# An antibody Fv against a Bacillota antibiotic biosynthesis monooxygenase

The surface our antibody covered was an acidic helix, the loop following it and part of a neighbouring helix, on an antibiotic biosynthesis monooxygenase from Bacillota. Every structure here was computed, and every statement about binding came from a prediction, not a measurement.

The target: MIKVIAKSIIKDGELEKVIDLYDELVQKTRQEDGCISYDLFQDINNENILTIVEQWESEEHLETHKKTVHFTRIVPQISDKRLNSEINILTKLK

The starting antibody: VH: EVQLQQSGPELVKPGASVKISCKTSGYTYSGGYSYWVKQSLGKSLEWIGGNNADNGQTTYKQFFKGKATLTVDKSSSTAYMELRSLTSEDSAVYYCARPIYTAEGETTFWGQGTSVTVSS VL: DIVMTQSQKFMSTSVGDRVSVTCKSSQNVKNFVAWYQQKPGQSPKALIYSAKYRHSGVPDHFTGSGSGTDFTLTISNVQSADLAEYFCQQYYSDVYTFGGGTKLEIK

Modelled complex:
Amino acid sequence: MIKVIAKSIIKDGELEKVIDLYDELVQKTRQEDGCISYDLFQDINNENILTIVEQWESEEHLETHKKTVHFTRIVPQISDKRLNSEINILTKLK
Amino acid sequence: EVQLQQSGPELVKPGASVKISCKTSGYTYSGGYSYWVKQSLGKSLEWIGGNNADNGQTTYKQFFKGKATLTVDKSSSTAYMELRSLTSEDSAVYYCARPIYTAEGETTFWGQGTSVTVSS
Amino acid sequence: DIVMTQSQKFMSTSVGDRVSVTCKSSQNVKNFVAWYQQKPGQSPKALIYSAKYRHSGVPDHFTGSGSGTDFTLTISNVQSADLAEYFCQQYYSDVYTFGGGTKLEIK
Repeated sequence: MIKVIAKSIIKDGELEKVIDLYDELVQKTRQEDGCISYDLFQDINNENILTIVEQWESEEHLETHKKTVHFTRIVPQISDKRLNSEINILTKLK
Repeated sequence: EVQLQQSGPELVKPGASVKISCKTSGYTYSGGYSYWVKQSLGKSLEWIGGNNADNGQTTYKQFFKGKATLTVDKSSSTAYMELRSLTSEDSAVYYCARPIYTAEGETTFWGQGTSVTVSS
Repeated sequence: DIVMTQSQKFMSTSVGDRVSVTCKSSQNVKNFVAWYQQKPGQSPKALIYSAKYRHSGVPDHFTGSGSGTDFTLTISNVQSADLAEYFCQQYYSDVYTFGGGTKLEIK
């Protein structure tokens, strides 16, 4: 079981478009095999900071996710609207 | 080849319950999303509800809350739907379905259907 | 619940024709629409996802189009094997709904 924290800082004026793109990405990802949870969060201090918190059964399931059509079609469109991003792939210690 | 195999036809009396099974074969993983659809003779398809086997979450169409219960046994790759307090209105063909997402697109696989007949 | 309306319940056509099956949603469902084919005595078969993409193995004479509230399944160069009922379906909401179906008959 792994946890992924995918933080994005969105360009001014692009927030609504990015949230719209996440509608499909979140819906389909939640139905993928091995996806335990996949949730979009907005920072309470900076609305342009969006974070996806993901939980996957295995790293293999996460690698399969990155190859899906919804990932390869949607994620580049979101990337074009980011100023910055950070991804942490984590295992649980406690 | 992915296949969804449903349990056989059911002939039951009003007030009884039935439990329909849907076993997935030819697929590597045991989790993911499945859902159920009712089709009465000569009528359209009605979505009943869906189950996420990776987190246990289940969503029902309001009409089917209290009528249908969806479960999944991941160890056997088998989804179940239980229908209770059966009436003649419940006579239909019931399908299970699974969307499966790949690098080539998504494909929804359907079971062959299970006929349920409620008669006195 | 989001209502999906297929205004034509029956369509009659000939081999080689082009036909369009229409579907209208009661609210904006973006591109979250699928199309299914159901042949007599069979379970449904997925044709189109996300309004316009063909499922794996679906012939290219099936084309999906539309977004928002108006959707179309186009069958070009109709073949006798296309005798079936066609359903649209939205999956924009957590509660899926289907259109009433359009039966295609081949003369």

We numbered each chain sequentially, without an antibody numbering scheme. The light chain lay along the target's Asp20, Asp23, Glu24 and Gln27. Heavy-chain CDR-H1 and CDR-H2 covered target residues 30 to 36, while CDR-H3 reached between the helices. Each variant was compared with the working design, the best one so far.

## Heavy-chain p.Pro99Arg/p.Gly105Asp, light-chain p.Tyr53His

These substitutions sharply decreased predicted affinity. Light-chain Tyr53 had rested against the target's Arg73, which the smaller histidine hardly reached. The new CDR-H3 charges found no partners, and heavy-chain Lys74 lost its salt bridge to target Glu57. We kept the starting design.

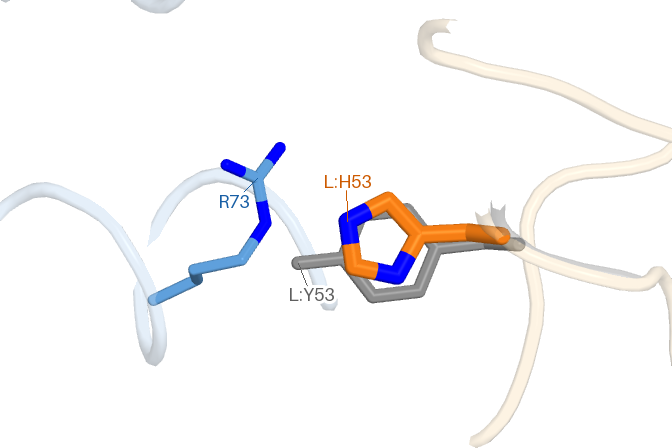
Light-chain p.Tyr53His beside target Arg73, with the old side chain gray, the new one orange and target residues blue. The close-ups each come from a single predicted structure, whose polar contacts are dashed; only those that persist from model to model count as bonds in the text.

## Heavy-chain p.Tyr27Phe/p.Tyr29Glu/p.Ser30Asn

Predicted affinity fell steeply with this CDR-H1 trio, and no reliable pose emerged. Heavy-chain Tyr27 had hydrogen-bonded to target Asp33, and Tyr29 to target Thr64. Phenylalanine lacks that hydroxyl, and glutamate may have been repelled by Asp33.

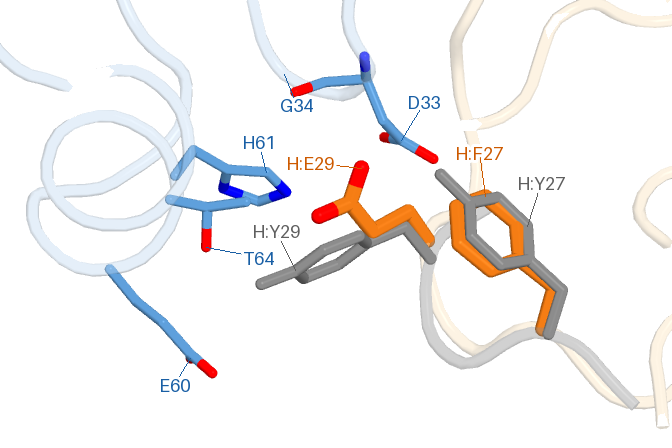
Heavy-chain p.Tyr27Phe/p.Tyr29Glu laid onto the earlier pose, near target Asp33, His61 and Thr64.

## Heavy-chain p.Gly32Asp/p.Pro99Leu/p.Tyr101Gly, light-chain p.Tyr92Trp

This combination brought a large decrease in predicted affinity. Heavy-chain Tyr101 had nestled among the target's Lys28, Gln31, Glu32 and His70, a space glycine could not fill. The antibody settled elsewhere, with heavy-chain Leu99 against target Arg73 and light-chain Trp92 against target Gln27.

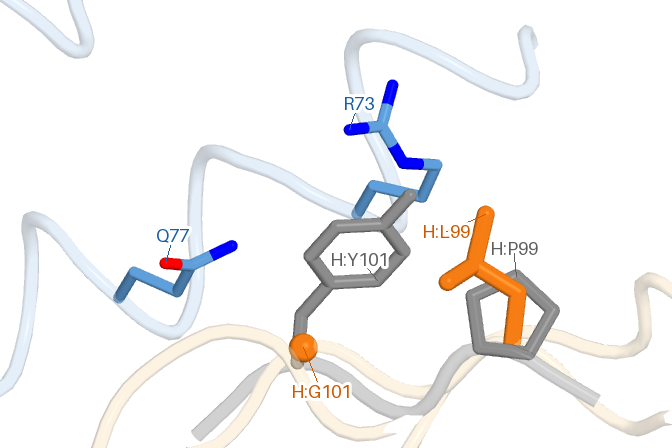
Heavy-chain p.Pro99Leu/p.Tyr101Gly near target Arg73 and Gln77, with the old binder laid onto the new pose.

## Heavy-chain p.Pro99Leu/p.Tyr101Arg, light-chain p.Ser93Ala

Here predicted affinity dropped a long way, and the placement became uncertain. Arginine replaced the heavy-chain ring with a flexible, positive side chain, plausibly a poor neighbour for target Lys28. The other two positions had made little or no contact, although removing proline could have loosened CDR-H3.

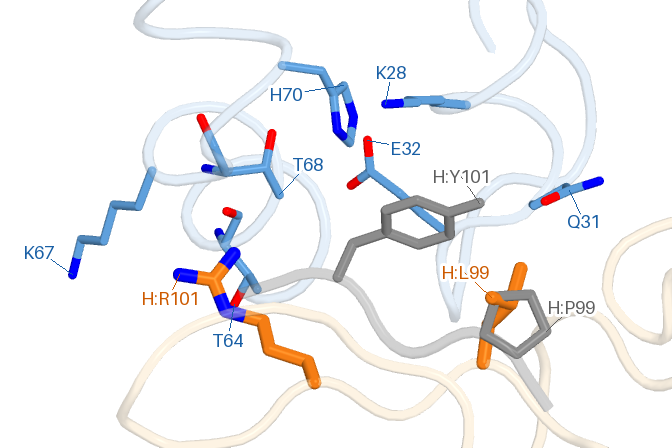
Heavy-chain p.Pro99Leu/p.Tyr101Arg laid onto the earlier pose, near target Lys28, Gln31, Glu32 and His70.

## Heavy-chain p.Tyr101Phe/p.Ala103Gly, light-chain p.Phe32Ser

Together these greatly decreased predicted affinity, leaving no dependable pose. Each trimmed something: the hydroxyl that bonded to target Gln31, the methyl against target Lys67, and the light-chain ring covering target Asp23 and Glu24. We could not tell which loss mattered.

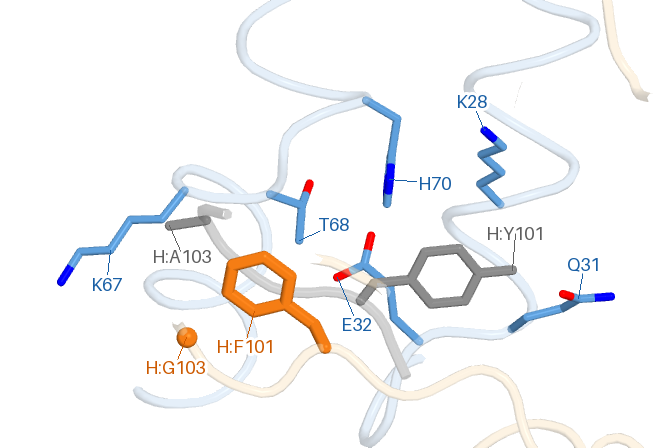
Heavy-chain p.Tyr101Phe/p.Ala103Gly laid onto the earlier pose, near target Gln31, Lys67 and His70.

## Heavy-chain p.Tyr33Trp/p.Asp54Leu/p.Gly105Met, light-chain p.Phe32Leu

Predicted affinity decreased with this set. Heavy-chain Leu54 removed a negative charge near target Asp33 and Glu57, but gave up the hydrogen bond to the target's Gly34 backbone. Heavy-chain Trp33 bonded to the backbone of target Arg30, while heavy-chain Asn52 stopped doing so. Light-chain Leu32 touched target Glu24 and Gln27 but no longer Asp23. The new contacts apparently did not repay the losses.

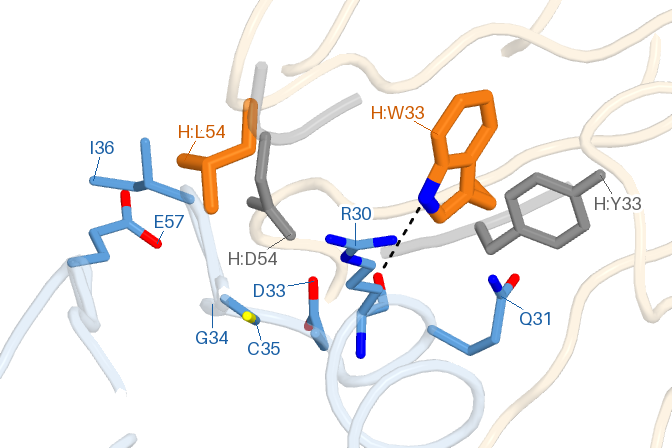
Heavy-chain p.Tyr33Trp/p.Asp54Leu beside target Arg30, Gln31, Gly34 and Glu57.

## Heavy-chain p.Gly31Leu/p.Glu106His, light-chain p.Ser93Thr

A steep decrease in predicted affinity followed, with no trustworthy pose. Heavy-chain Glu106 had formed a salt bridge with target Lys28, which histidine could not reproduce. Heavy-chain Gly31 had bonded through its backbone to target Asp33, and leucine may have crowded that approach.

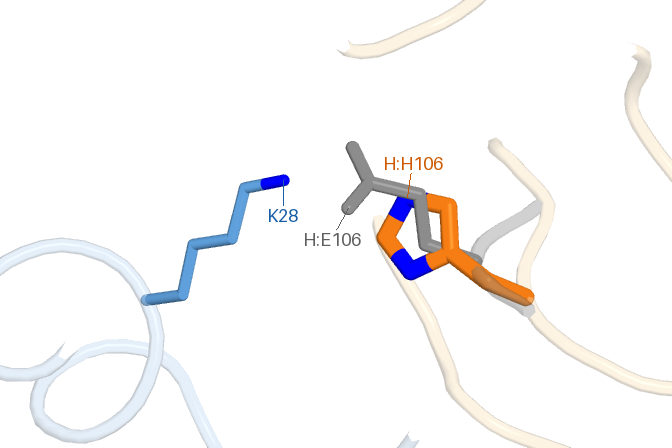
Heavy-chain p.Glu106His laid onto the earlier pose, beside target Lys28.

## Heavy-chain p.Asn55Thr

Threonine at position 55 was enough to decrease predicted affinity sharply. The CDR-H2 asparagine had hydrogen-bonded to the backbone of target Ile36, and without it the complex could not be placed with confidence. Threonine, though polar, is shorter and branched, and probably could not offer the same geometry.

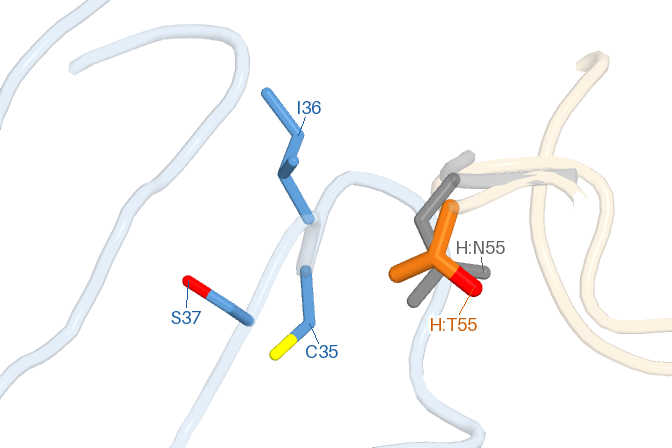
Heavy-chain p.Asn55Thr laid onto the earlier pose, near target Cys35, Ile36 and Ser37.

## Heavy-chain p.Asn55Ile/p.Arg98Ala, light-chain p.Tyr92Ser

For this variant, predicted affinity was far lower and the pose unresolved. Isoleucine's side chain cannot hydrogen-bond to target Ile36 at all, which fitted the threonine result. Heavy-chain Arg98 and light-chain Tyr92 had only brushed target Asp33 and Gln27, respectively, but their replacement may have contributed.

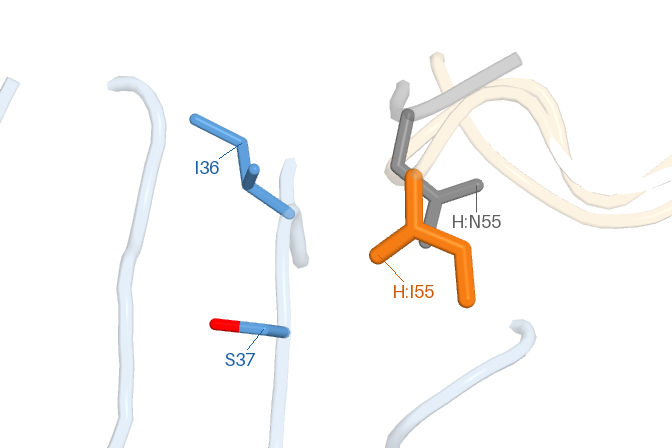
Heavy-chain p.Asn55Ile laid onto the earlier pose, near target Ile36 and Ser37.

## Heavy-chain p.Ala103Tyr, light-chain p.Asn31His/p.Phe32Arg

These three cut predicted affinity heavily and yielded no convincing pose. Tyrosine may have been too bulky where heavy-chain Ala103 met target Lys67. Light-chain Arg32 offered a charge complementary to target Asp23 and Glu24, but sacrificed the ring that had covered them.

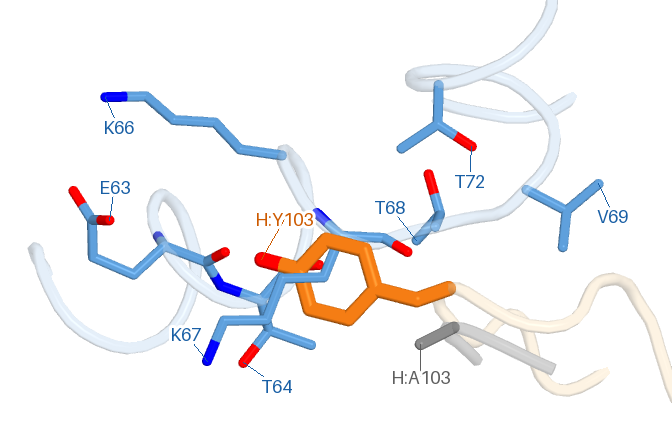
Heavy-chain p.Ala103Tyr laid onto the earlier pose, near target Thr64, Lys67 and Thr68.

## Light-chain p.Lys30Asn

Exchanging this CDR-L1 lysine for asparagine caused a large decrease in predicted affinity. Lys30 had formed salt bridges with target Asp20 and Asp23. The shorter, neutral asparagine held no lasting contact and the antibody shifted, suggesting that the charge had anchored this end of the interface.

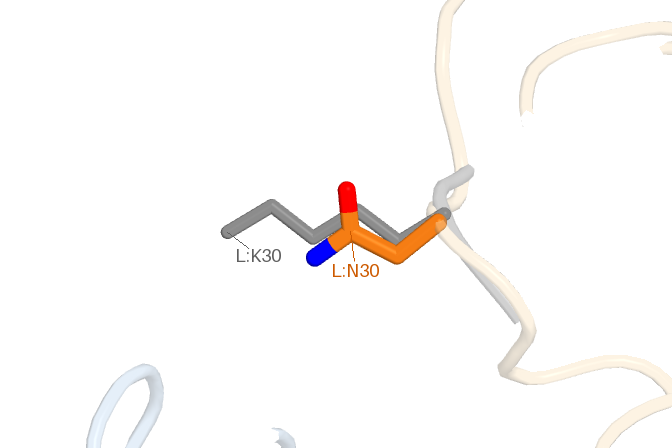
Light-chain p.Lys30Asn, with the old binder laid onto the new pose and no target residue close enough to draw.

## Light-chain p.Lys52Ala

With alanine replacing this CDR-L2 lysine, predicted affinity increased. Neither residue touched the target steadily, and heavy-chain Tyr27 even lost its hydrogen bond to target Asp33, so the contacts did not explain the gain. This variant became the working design.

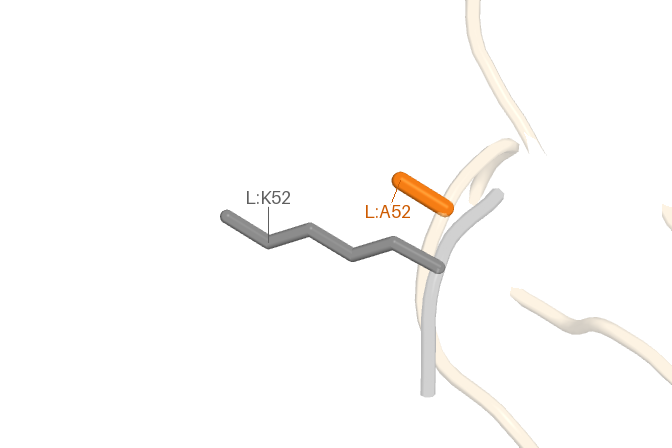
Light-chain p.Lys52Ala, with no target residue close enough to draw.

## Heavy-chain p.Gly32Ala

Adding one methyl group in CDR-H1 greatly decreased predicted affinity. The glycine had skimmed target Gln31, Glu32 and Asp33. Alanine pressed against Asp33, while heavy-chain Asn55 lost its bond to target Ile36. Perhaps the fit left no room for a side chain, so we kept glycine.

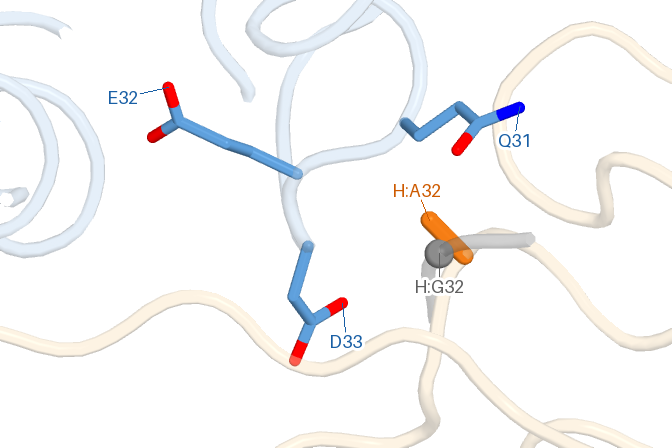
Heavy-chain p.Gly32Ala beside target Gln31, Glu32 and Asp33.

## Heavy-chain p.Asp54Asn/p.Gln57Lys/p.Gly105Ser, light-chain p.His55Ala

These four substitutions increased predicted affinity. Heavy-chain Asp54 had sat near the like charges of target Asp33 and Glu57, bonding only to the Gly34 backbone. Neutral asparagine, which can both donate and accept hydrogen bonds, engaged the backbone of target Glu32, Gly34 and Cys35. CDR-H1 also gained bonds to target Gln31 and Asp33.

The other three positions made little or no contact, so Asn54 was the likeliest explanation, though it was never tested alone. All four entered the working design.

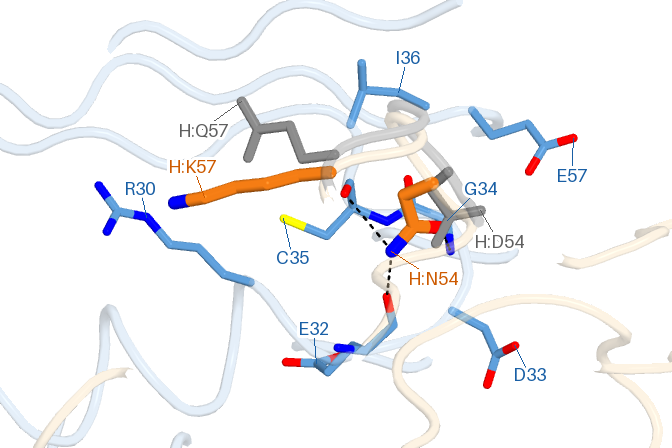
Heavy-chain p.Asp54Asn/p.Gln57Lys near target Glu32, Asp33, Gly34, Cys35 and Glu57.

## Heavy-chain p.Tyr29Gln/p.Asn54Met, light-chain p.Phe32Lys

Predicted affinity plunged with this trio. The original residues had touched target Asp33, Gly34 and Glu24, among others, whereas no replacement held a steady contact. Methionine, like leucine earlier, could not supply polar bonds to the target's loop backbone, and lysine removed the light-chain ring.

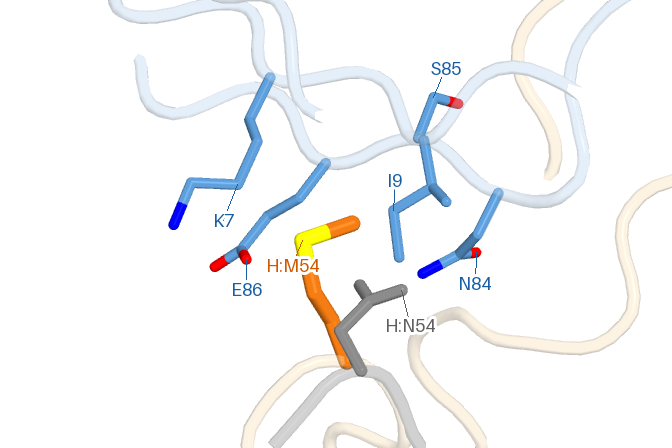
Heavy-chain p.Asn54Met near target Lys7, Ile9, Asn84, Ser85 and Glu86, with the old binder laid onto the new pose.

## Heavy-chain p.Tyr29Lys/p.Ser30Pro/p.Tyr101Phe

An increase in predicted affinity came with these substitutions, and we carried all three forward. Heavy-chain Phe101 kept the ring among target Lys28, Gln31, Glu32 and His70 without bonding to Gln31, so the earlier phenylalanine variant had probably suffered from its other changes.

Heavy-chain Lys29 lay against target Asp33 but gave up tyrosine's contacts with target His61 and Thr64. Its charge may have suited the acidic loop, and Pro30 may have stiffened CDR-H1. Yet other polar contacts with Asp33 disappeared, so the gain remained largely unexplained.

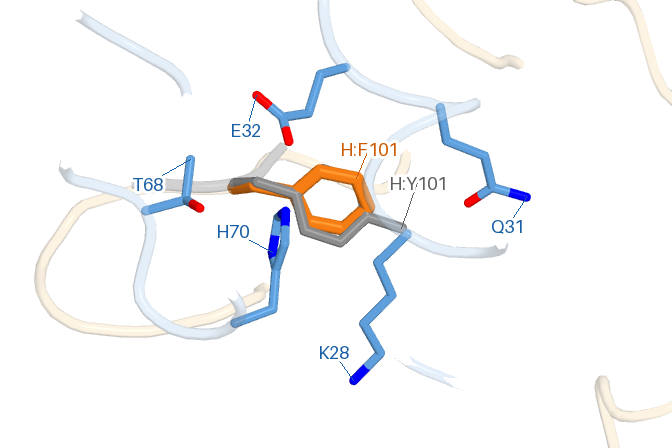
Heavy-chain p.Tyr101Phe among target Lys28, Gln31, Glu32, Thr68 and His70.

## What this target asked of a binder

That last working design was the best overall, with a confidently modelled interface and much higher predicted affinity than the start. It carried heavy-chain p.Tyr29Lys/p.Ser30Pro/p.Asp54Asn/p.Gln57Lys/p.Tyr101Phe/p.Gly105Ser and light-chain p.Lys52Ala/p.His55Ala.

Its sequence: VH: EVQLQQSGPELVKPGASVKISCKTSGYTKPGGYSYWVKQSLGKSLEWIGGNNANNGKTTYKQFFKGKATLTVDKSSSTAYMELRSLTSEDSAVYYCARPIFTAESETTFWGQGTSVTVSS VL: DIVMTQSQKFMSTSVGDRVSVTCKSSQNVKNFVAWYQQKPGQSPKALIYSAAYRASGVPDHFTGSGSGTDFTLTISNVQSADLAEYFCQQYYSDVYTFGGGTKLEIK

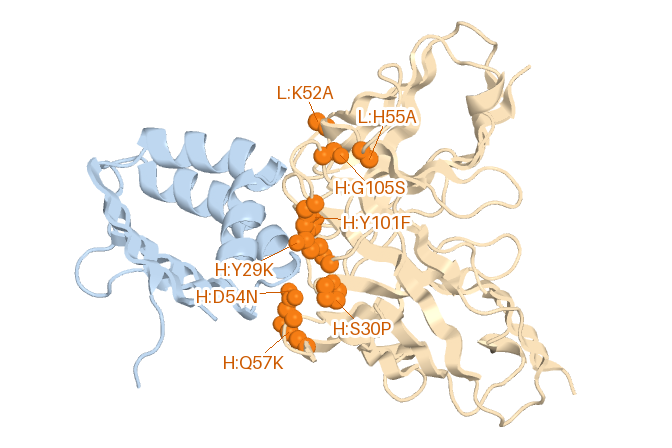
The final complex, with the target pale blue, the binder pale orange and side chains differing from the start as orange spheres.

The predictions favored three features most clearly, each supported by a single substitution: a positive light-chain Lys30 facing target Asp20 and Asp23, heavy-chain Asn55 bonding to the target's Ile36 backbone, and glycine at heavy-chain position 32.

Combined substitutions gave less direct support for a neutral amide at heavy-chain 54, an aromatic ring at heavy-chain 101 with its hydroxyl optional, heavy-chain Glu106 opposite target Lys28, and light-chain Phe32 over the acidic helix.

The predictions argued against crowding the target's Gln31 to Asp33 stretch, adding negative charge near it, removing the rings at heavy-chain 101 or light-chain 32, or trading the CDR-H2 asparagines for hydrophobic side chains.